The target is the toxin CcdB from Campylobacterota.

Target sequence: MAQFDVYPNPNESSAALFPYLVDITNPLHDDLKLRVVVPLCSDGAAIRHLNPIFTIEGKAVYLSVMDIAGVPASLLSKAPVANLSEKHSEIIDAIDFLLNGF

Starting minibinder: SELEEEREELLDEFFELQAKVAEAQARYRELAARQEDEELLRRMLRAQFDAIKAMIRFRRAYLDNPGNIELAEERFEDAEEAYEEFVEALDEAA

Structure prediction before any mutation:
Amino acid sequence: MAQFDVYPNPNESSAALFPYLVDITNPLHDDLKLRVVVPLCSDGAAIRHLNPIFTIEGKAVYLSVMDIAGVPASLLSKAPVANLSEKHSEIIDAIDFLLNGF
Amino acid sequence: SELEEEREELLDEFFELQAKVAEAQARYRELAARQEDEELLRRMLRAQFDAIKAMIRFRRAYLDNPGNIELAEERFEDAEEAYEEFVEALDEAA
């Protein structure tokens, strides 16, 4: 698994709203039990100006930074479907805005 | 080891807290869609951000300082307090 890998959301109950998870875990951390993910959301929310929009598997989704979460690494057992490393700056800027903006 | 067991237990507790925060966030979305009192909206949003930031601080302490369980425990307690304040803000707006 690599930073910015995009995984299908394994939680069926939330997958309609959050079809994907982006792994943003800092590669310098060596804790194999915890990954940091941000869901990619299929539905527009009131905070869209905080959330960059991407196309994954032909679907428009946005980075829901407010839903950033830690998950067990075992949850990300499937193959990633995309990698967003080329959008690294947009992702980092959105997280920085979360930490510094409110 | 004893430290590894303590870290696993703390992480399990954190996942439980994270589930509670996610439930509170779902409740926030429902209340915010109907709330016309701007002050209550601001308090709910601020409490949500504070809870999310406290959880980020826990993750950093846990990952960056694996030998210092006491720091991670302190950050976990901070996250619990922020969660309780978030729920309190939601209850006031309900």

Every structure and outcome here is a computed prediction, not a laboratory measurement.

## Trial 1: Gln25Phe

Problem: The starting binder, our baseline, has no reliable pose on the target, so its contacts are unknown. Is Gln25Phe, in its first helix, bad news for binding?

Solution: Yes, predicted binding suffers. The variant cannot be placed reliably either, so contacts offer no explanation.

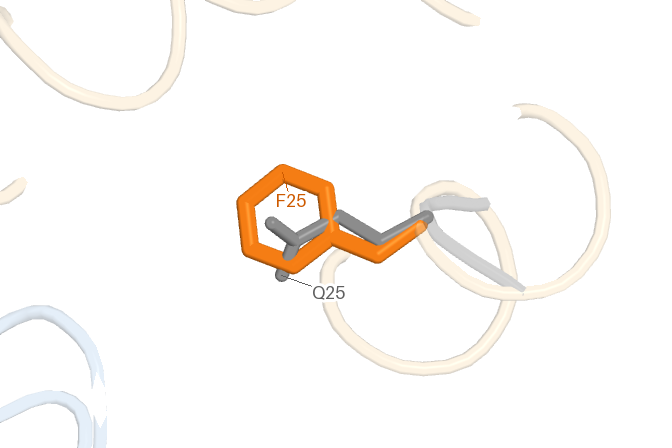
Gln25Phe, with the old binder overlaid on the new pose: old side chain gray, new orange, and target residues blue, though none is near enough to draw here. Only one of the repeated predictions is pictured each time, with dashes for its possible hydrogen bonds; some don't hold up in repeat predictions, and the text doesn't count them.

## Trial 2: Arg46Met + Lys53Pro

Problem: Two positive residues in the binder's second helix have no known partners. How does Arg46Met + Lys53Pro look for binding?

Solution: Poor; modelled binding deteriorates, and the pose remains uncertain. Proline may disrupt the helix, but its effect is not isolated.

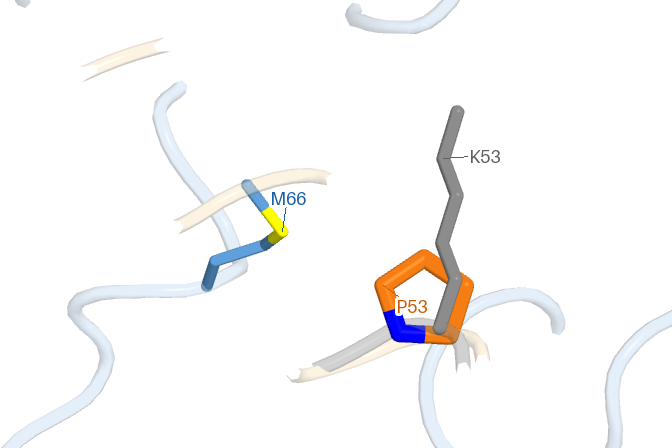
Lys53Pro near target Met66, with the old binder overlaid on the new pose.

## Trial 3: Phe15Tyr

Problem: Phe15Tyr adds a hydroxyl to a first-helix ring whose contacts are unknown. What happens to binding?

Solution: It is predicted to go down. Without a trustworthy pose, we cannot say why.

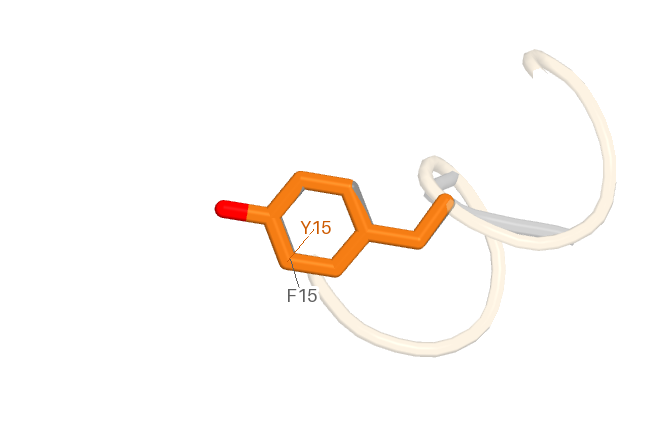
Phe15Tyr, with the old binder overlaid on the new pose and no target residue nearby.

## Trial 4: Leu63Ile

Problem: Binder Leu63, in the second helix, has no established partner. Is Leu63Ile likely to make the binder stickier?

Solution: No, predicted binding stays about the same. Moving the side chain's branch leaves the pose unresolved.

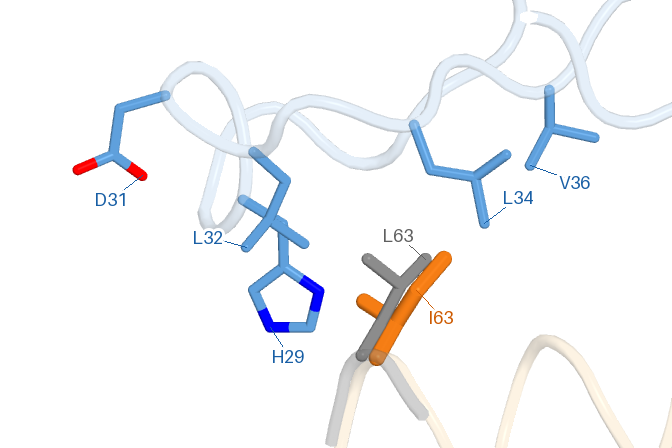
Leu63Ile with target His29, Asp31, Leu32, Leu34 and Val36.

## Trial 5: Gln25Lys + Asp64Gln

Problem: Gln25Lys + Asp64Gln makes each helix more positive, at sites with unknown contacts. Is that bad news?

Solution: Yes, computed binding suffers. The pose is still unsettled, leaving the cause open.

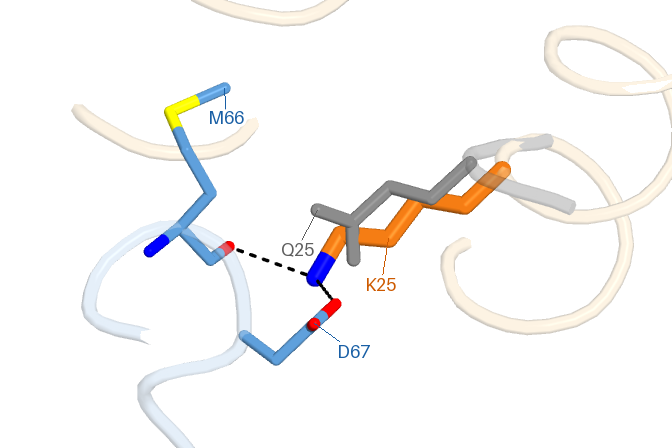
Gln25Lys with target Met66 and Asp67.

## Trial 6: Leu45Phe + Phe49His

Problem: Consider two hydrophobic residues a turn apart on the second helix, neither with known contacts. How does Leu45Phe + Phe49His look?

Solution: Promising: predicted binding improves, and this becomes the baseline. A credible pose emerges, with both new rings against target Met66 and binder His49 hydrogen-bonding to the backbone of target Leu98. The pair may suit a greasy patch edged by polar backbone, though neither mutation earns the credit alone.

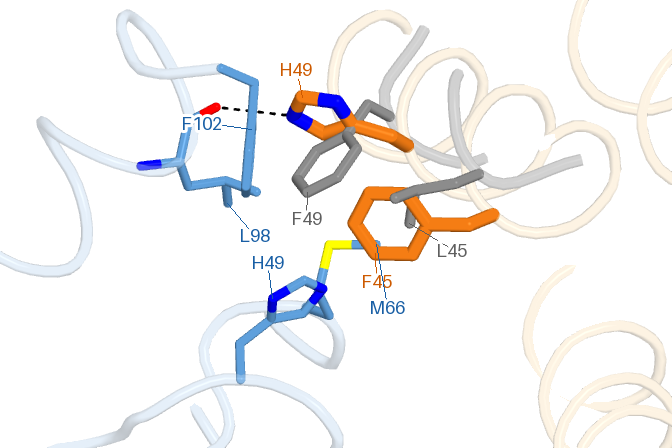
Leu45Phe + Phe49His with the target's own His49, Met66, Leu98 and Phe102.

## Trial 7: Gln18His + Arg60Lys

Problem: First-helix Gln18 lies against target Ala69 and Gly70, hydrogen-bonding to the latter's backbone, while second-helix Arg60 grazes target Leu99. What happens with Gln18His + Arg60Lys?

Solution: Predicted binding drops sharply, and the pose becomes unreliable. Perhaps histidine cannot match glutamine's fit along the target strand, although the lysine may contribute.

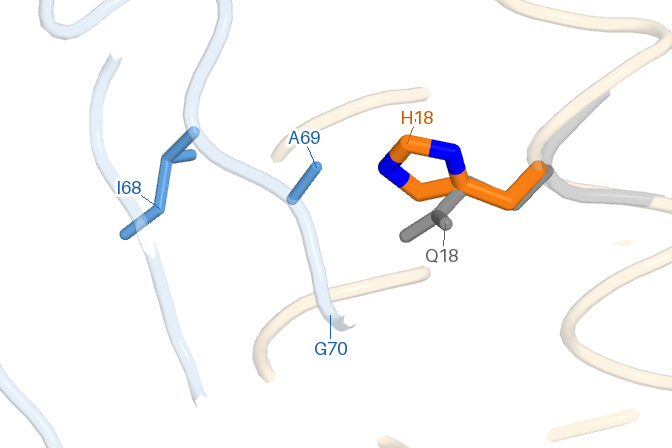
Gln18His overlaid on the earlier pose, with target Ile68, Ala69 and Gly70.

## Trial 8: Arg59Phe

Problem: Binder Arg59, in the second helix, rests against target Ala69. Is Arg59Phe likely to make the binder stickier?

Solution: Yes, much stickier by prediction, and it joins the baseline. The ring covers target Val36, Ala69 and Gly70, a nonpolar strand surface that probably suits it better than a charge. Binder Ile52 and Lys53 also gain contact with target Met66 and Leu99, respectively. Two hydrogen bonds disappear: binder Gln25 to target Asp67, and binder His49 to target Leu98.

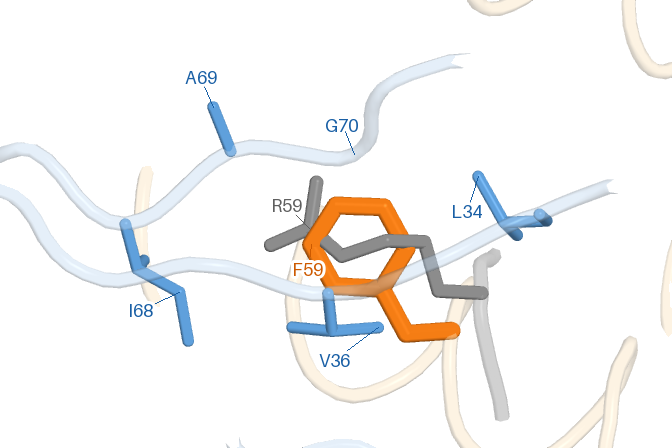
Arg59Phe with target Leu34, Val36, Ile68, Ala69 and Gly70.

## Trial 9: Gln18Glu

Problem: Binder Gln18 touches target Ala69 and hydrogen-bonds to the backbone of target Gly70. Frankly, is Gln18Glu bad news?

Solution: Yes, predicted binding suffers. Glutamate keeps both interactions, but binder Ile52 loses target Met66. A negative charge is probably costlier to bury against this strand than a neutral amide.

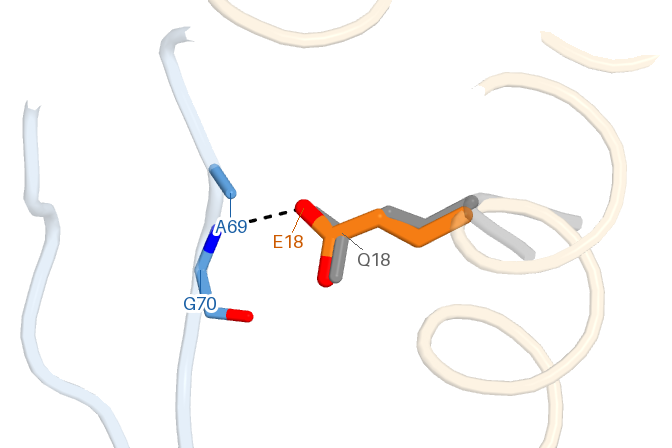
Gln18Glu with target Ala69 and Gly70.

## Trial 10: Leu63Lys

Problem: Binder Leu63 nestles against target His29 and Leu34, its backbone hydrogen-bonded to that histidine. How does Leu63Lys look?

Solution: Very poor; modelled binding deteriorates greatly. Lysine contacts target Thr25 and Leu34, hydrogen-bonding to the latter's backbone, but leaves target His29. The added contacts apparently cannot repay putting a charge where leucine fits.

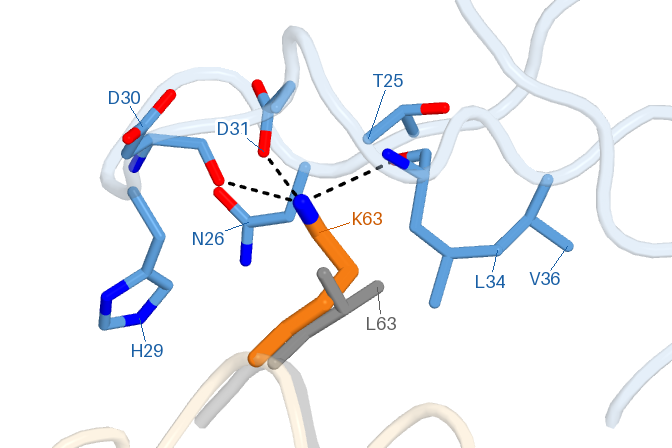
Leu63Lys with target residues including Thr25, His29 and Leu34.

## Trial 11: Phe15Leu + Lys53Thr

Problem: Binder Phe15 sits among target Leu34, Val71 and Pro72, and binder Lys53 leans on target Leu99. What happens with Phe15Leu + Lys53Thr?

Solution: Binding is expected to go down. The leucine only brushes target Gly70, and the threonine hardly reaches target Leu99. Both seem too short to preserve the packing.

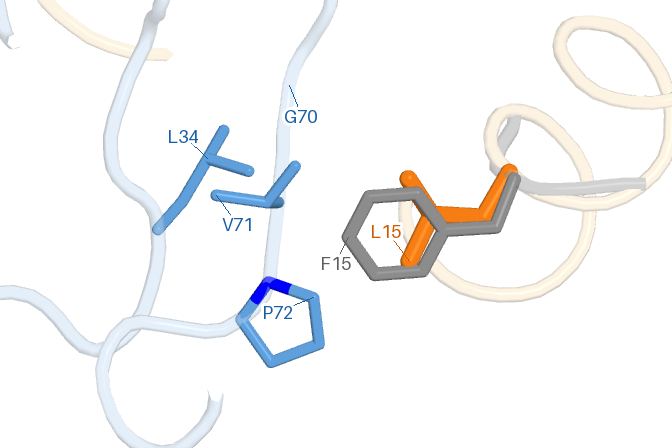
Phe15Leu with target Leu34, Gly70, Val71 and Pro72.

## Trial 12: Phe15Asn + Arg60Ser

Problem: Binder Phe15 occupies that same patch, while binder Arg60 skims target Asp96 and Leu99. Is Phe15Asn + Arg60Ser likely to be stickier?

Solution: No, it is predicted to be far less sticky. Asparagine just grazes target Gly70, and serine has no lasting partner. Uncovering the hydrophobic patch is a plausible cause, though not isolated here.

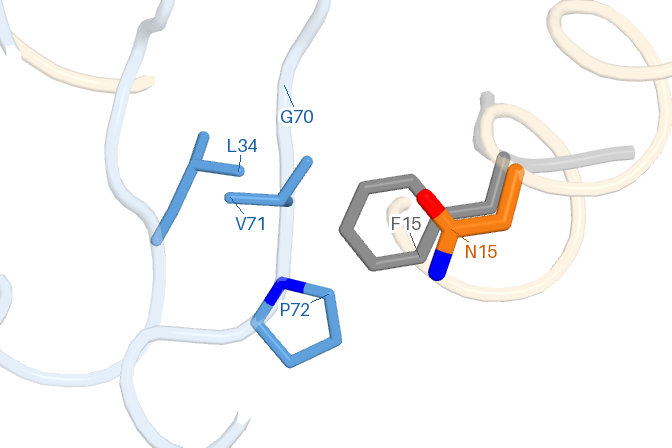
Phe15Asn with target Leu34, Gly70, Val71 and Pro72.

## Trial 13: Gln18Asn + Met55Arg

Problem: Binder Gln18 engages target Ala69 and Gly70, and second-helix Met55 lightly touches target Ile68. Is Gln18Asn + Met55Arg bad news?

Solution: Yes, computed binding suffers. Asparagine keeps the backbone hydrogen bond to target Gly70 but loses Ala69, while arginine bonds to the backbone of target Ile68. Shorter reach or a partly buried charge may outweigh the added bond.

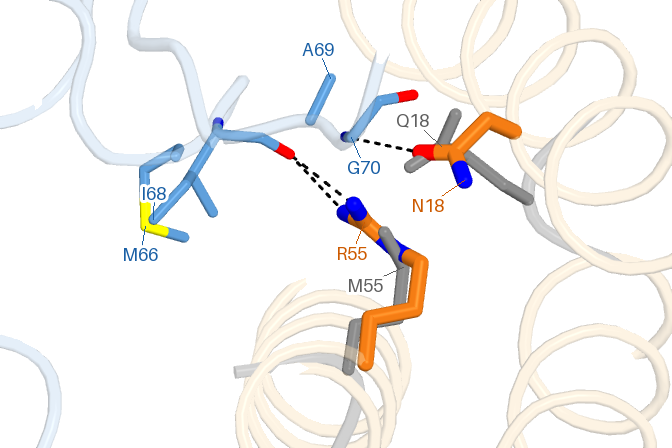
Gln18Asn + Met55Arg with target Met66, Ile68, Ala69 and Gly70.

## Trial 14: Phe15Ile + Arg29Met

Problem: On the binder's first helix, Phe15 covers target Leu34, Val71 and Pro72, and Arg29 forms a salt bridge with target Asp67. How does Phe15Ile + Arg29Met look?

Solution: Very poor; predicted binding falls steeply. Isoleucine scarcely reaches target Gly70, and methionine finds no stable contact. Lost packing and lost charge pairing may both matter.

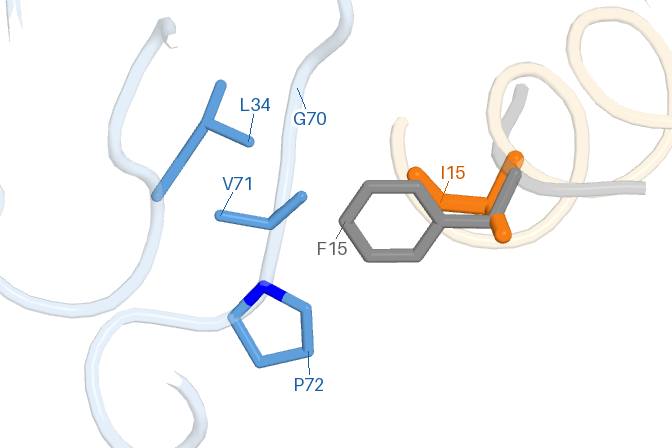
Phe15Ile with target Leu34, Gly70, Val71 and Pro72.

## Trial 15: Leu11Met + Lys53His

Problem: First-helix Leu11 contacts target Leu34, and binder Lys53 contacts target Leu99. What happens with Leu11Met + Lys53His?

Solution: Modelled binding goes down. Both contacts survive, and the new histidine hydrogen-bonds to the backbone of target Leu99. Binder His49 slips off target Met66, but the contacts give no clear explanation.

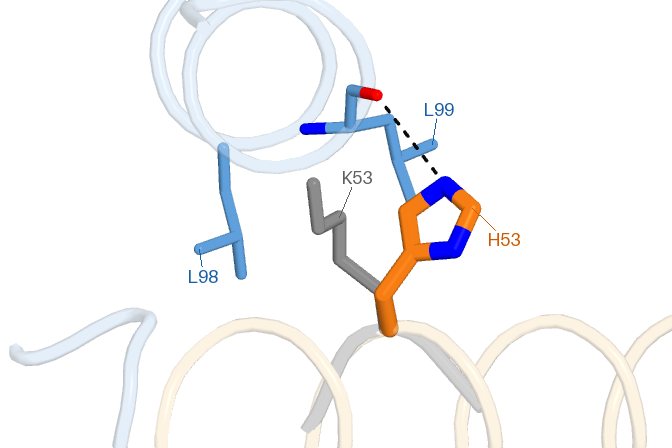
Lys53His with target Leu98 and Leu99.

## Trial 16: Gln48Ser + Arg57Tyr

Problem: On the binder's second helix, Gln48 lies against target Met66, while Arg57 has no consistent partner. Is Gln48Ser + Arg57Tyr likely to be stickier?

Solution: Yes, it is predicted to be stickier, and both mutations enter the baseline. Serine only skims target Met66, but tyrosine settles against target Leu99, and binder Leu11 gains target Lys33. Extra hydrophobic coverage may explain the gain, though neither mutation is tested alone.

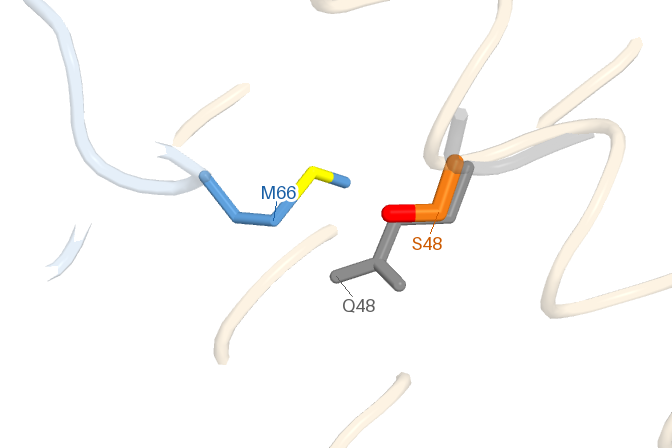
Gln48Ser with target Met66.

## Trial 17: Arg29His + His49Ala

Problem: Binder Arg29 pairs with target Asp67, and binder His49 touches target Met66 and Phe102. Is Arg29His + His49Ala bad news?

Solution: Yes, predicted binding suffers. The salt bridge vanishes, and alanine retains only target Phe102. Either loss could be responsible.

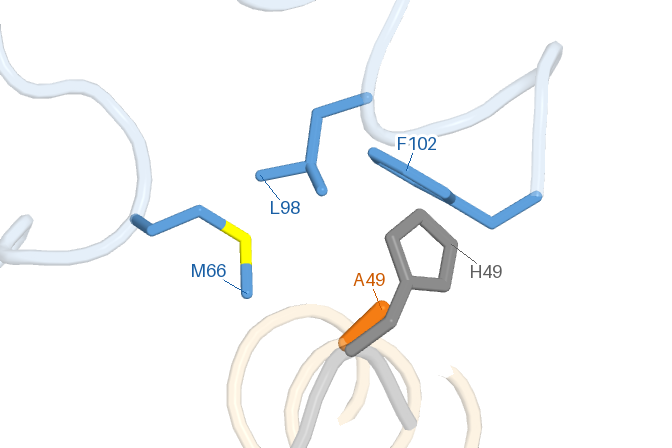
His49Ala with target Met66, Leu98 and Phe102.

## Trial 18: Phe14Ser + His49Ala

Problem: First-helix Phe14 makes no sustained target contact, while binder His49 meets target Met66 and Phe102. How does Phe14Ser + His49Ala look?

Solution: Very poor; computed binding deteriorates sharply. Serine stays unengaged, and alanine merely brushes target Met66. Binder Glu8 and Leu11 lose their packing against target Lys33, and binder Ile52 loses target Met66. The phenylalanine may brace the binder's own fold, supporting the interface indirectly.

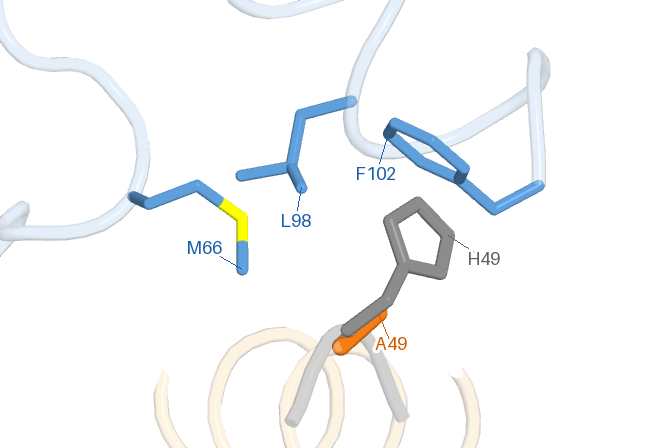
His49Ala with target Met66, Leu98 and Phe102.

## What the target wants

The best design comes from trial 16 and carries Leu45Phe + Gln48Ser + Phe49His + Arg57Tyr + Arg59Phe. It has a confidently modelled interface and is predicted to bind far better than the start.

Final sequence: SELEEEREELLDEFFELQAKVAEAQARYRELAARQEDEELLRRMFRASHDAIKAMIYFFRAYLDNPGNIELAEERFEDAEEAYEEFVEALDEAA

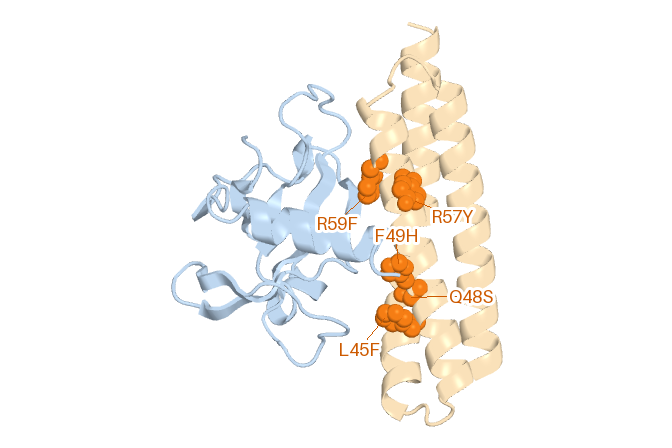
The final complex, with the target pale blue, the binder pale orange and mutated side chains as orange spheres.

The predictions favor hydrophobic coverage of two target regions. In one, binder Phe59 covers target Val36, Ala69 and Gly70, the clearest gain from a single mutation. Nearby, binder Phe15 meets target Leu34, Val71 and Pro72, and binder Leu63 meets target His29 and Leu34. In the other, rings at binder positions 45, 49 and 57, together with Ile52, Lys53 and Ile56, cover target Met66, Leu99 and Phe102.

Among polar contacts, they favor neutral glutamine at binder position 18, bonded to the backbone of target Gly70. They also appear to favor binder Arg29 opposite target Asp67, though that evidence comes from paired mutations.

The predictions argue against charges at binder positions 18, 59 and 63, and, less directly, against smaller side chains at 14, 15 and 49. They also discourage trading snug packing for extra hydrogen bonds, since several variants gain such bonds and still fare worse.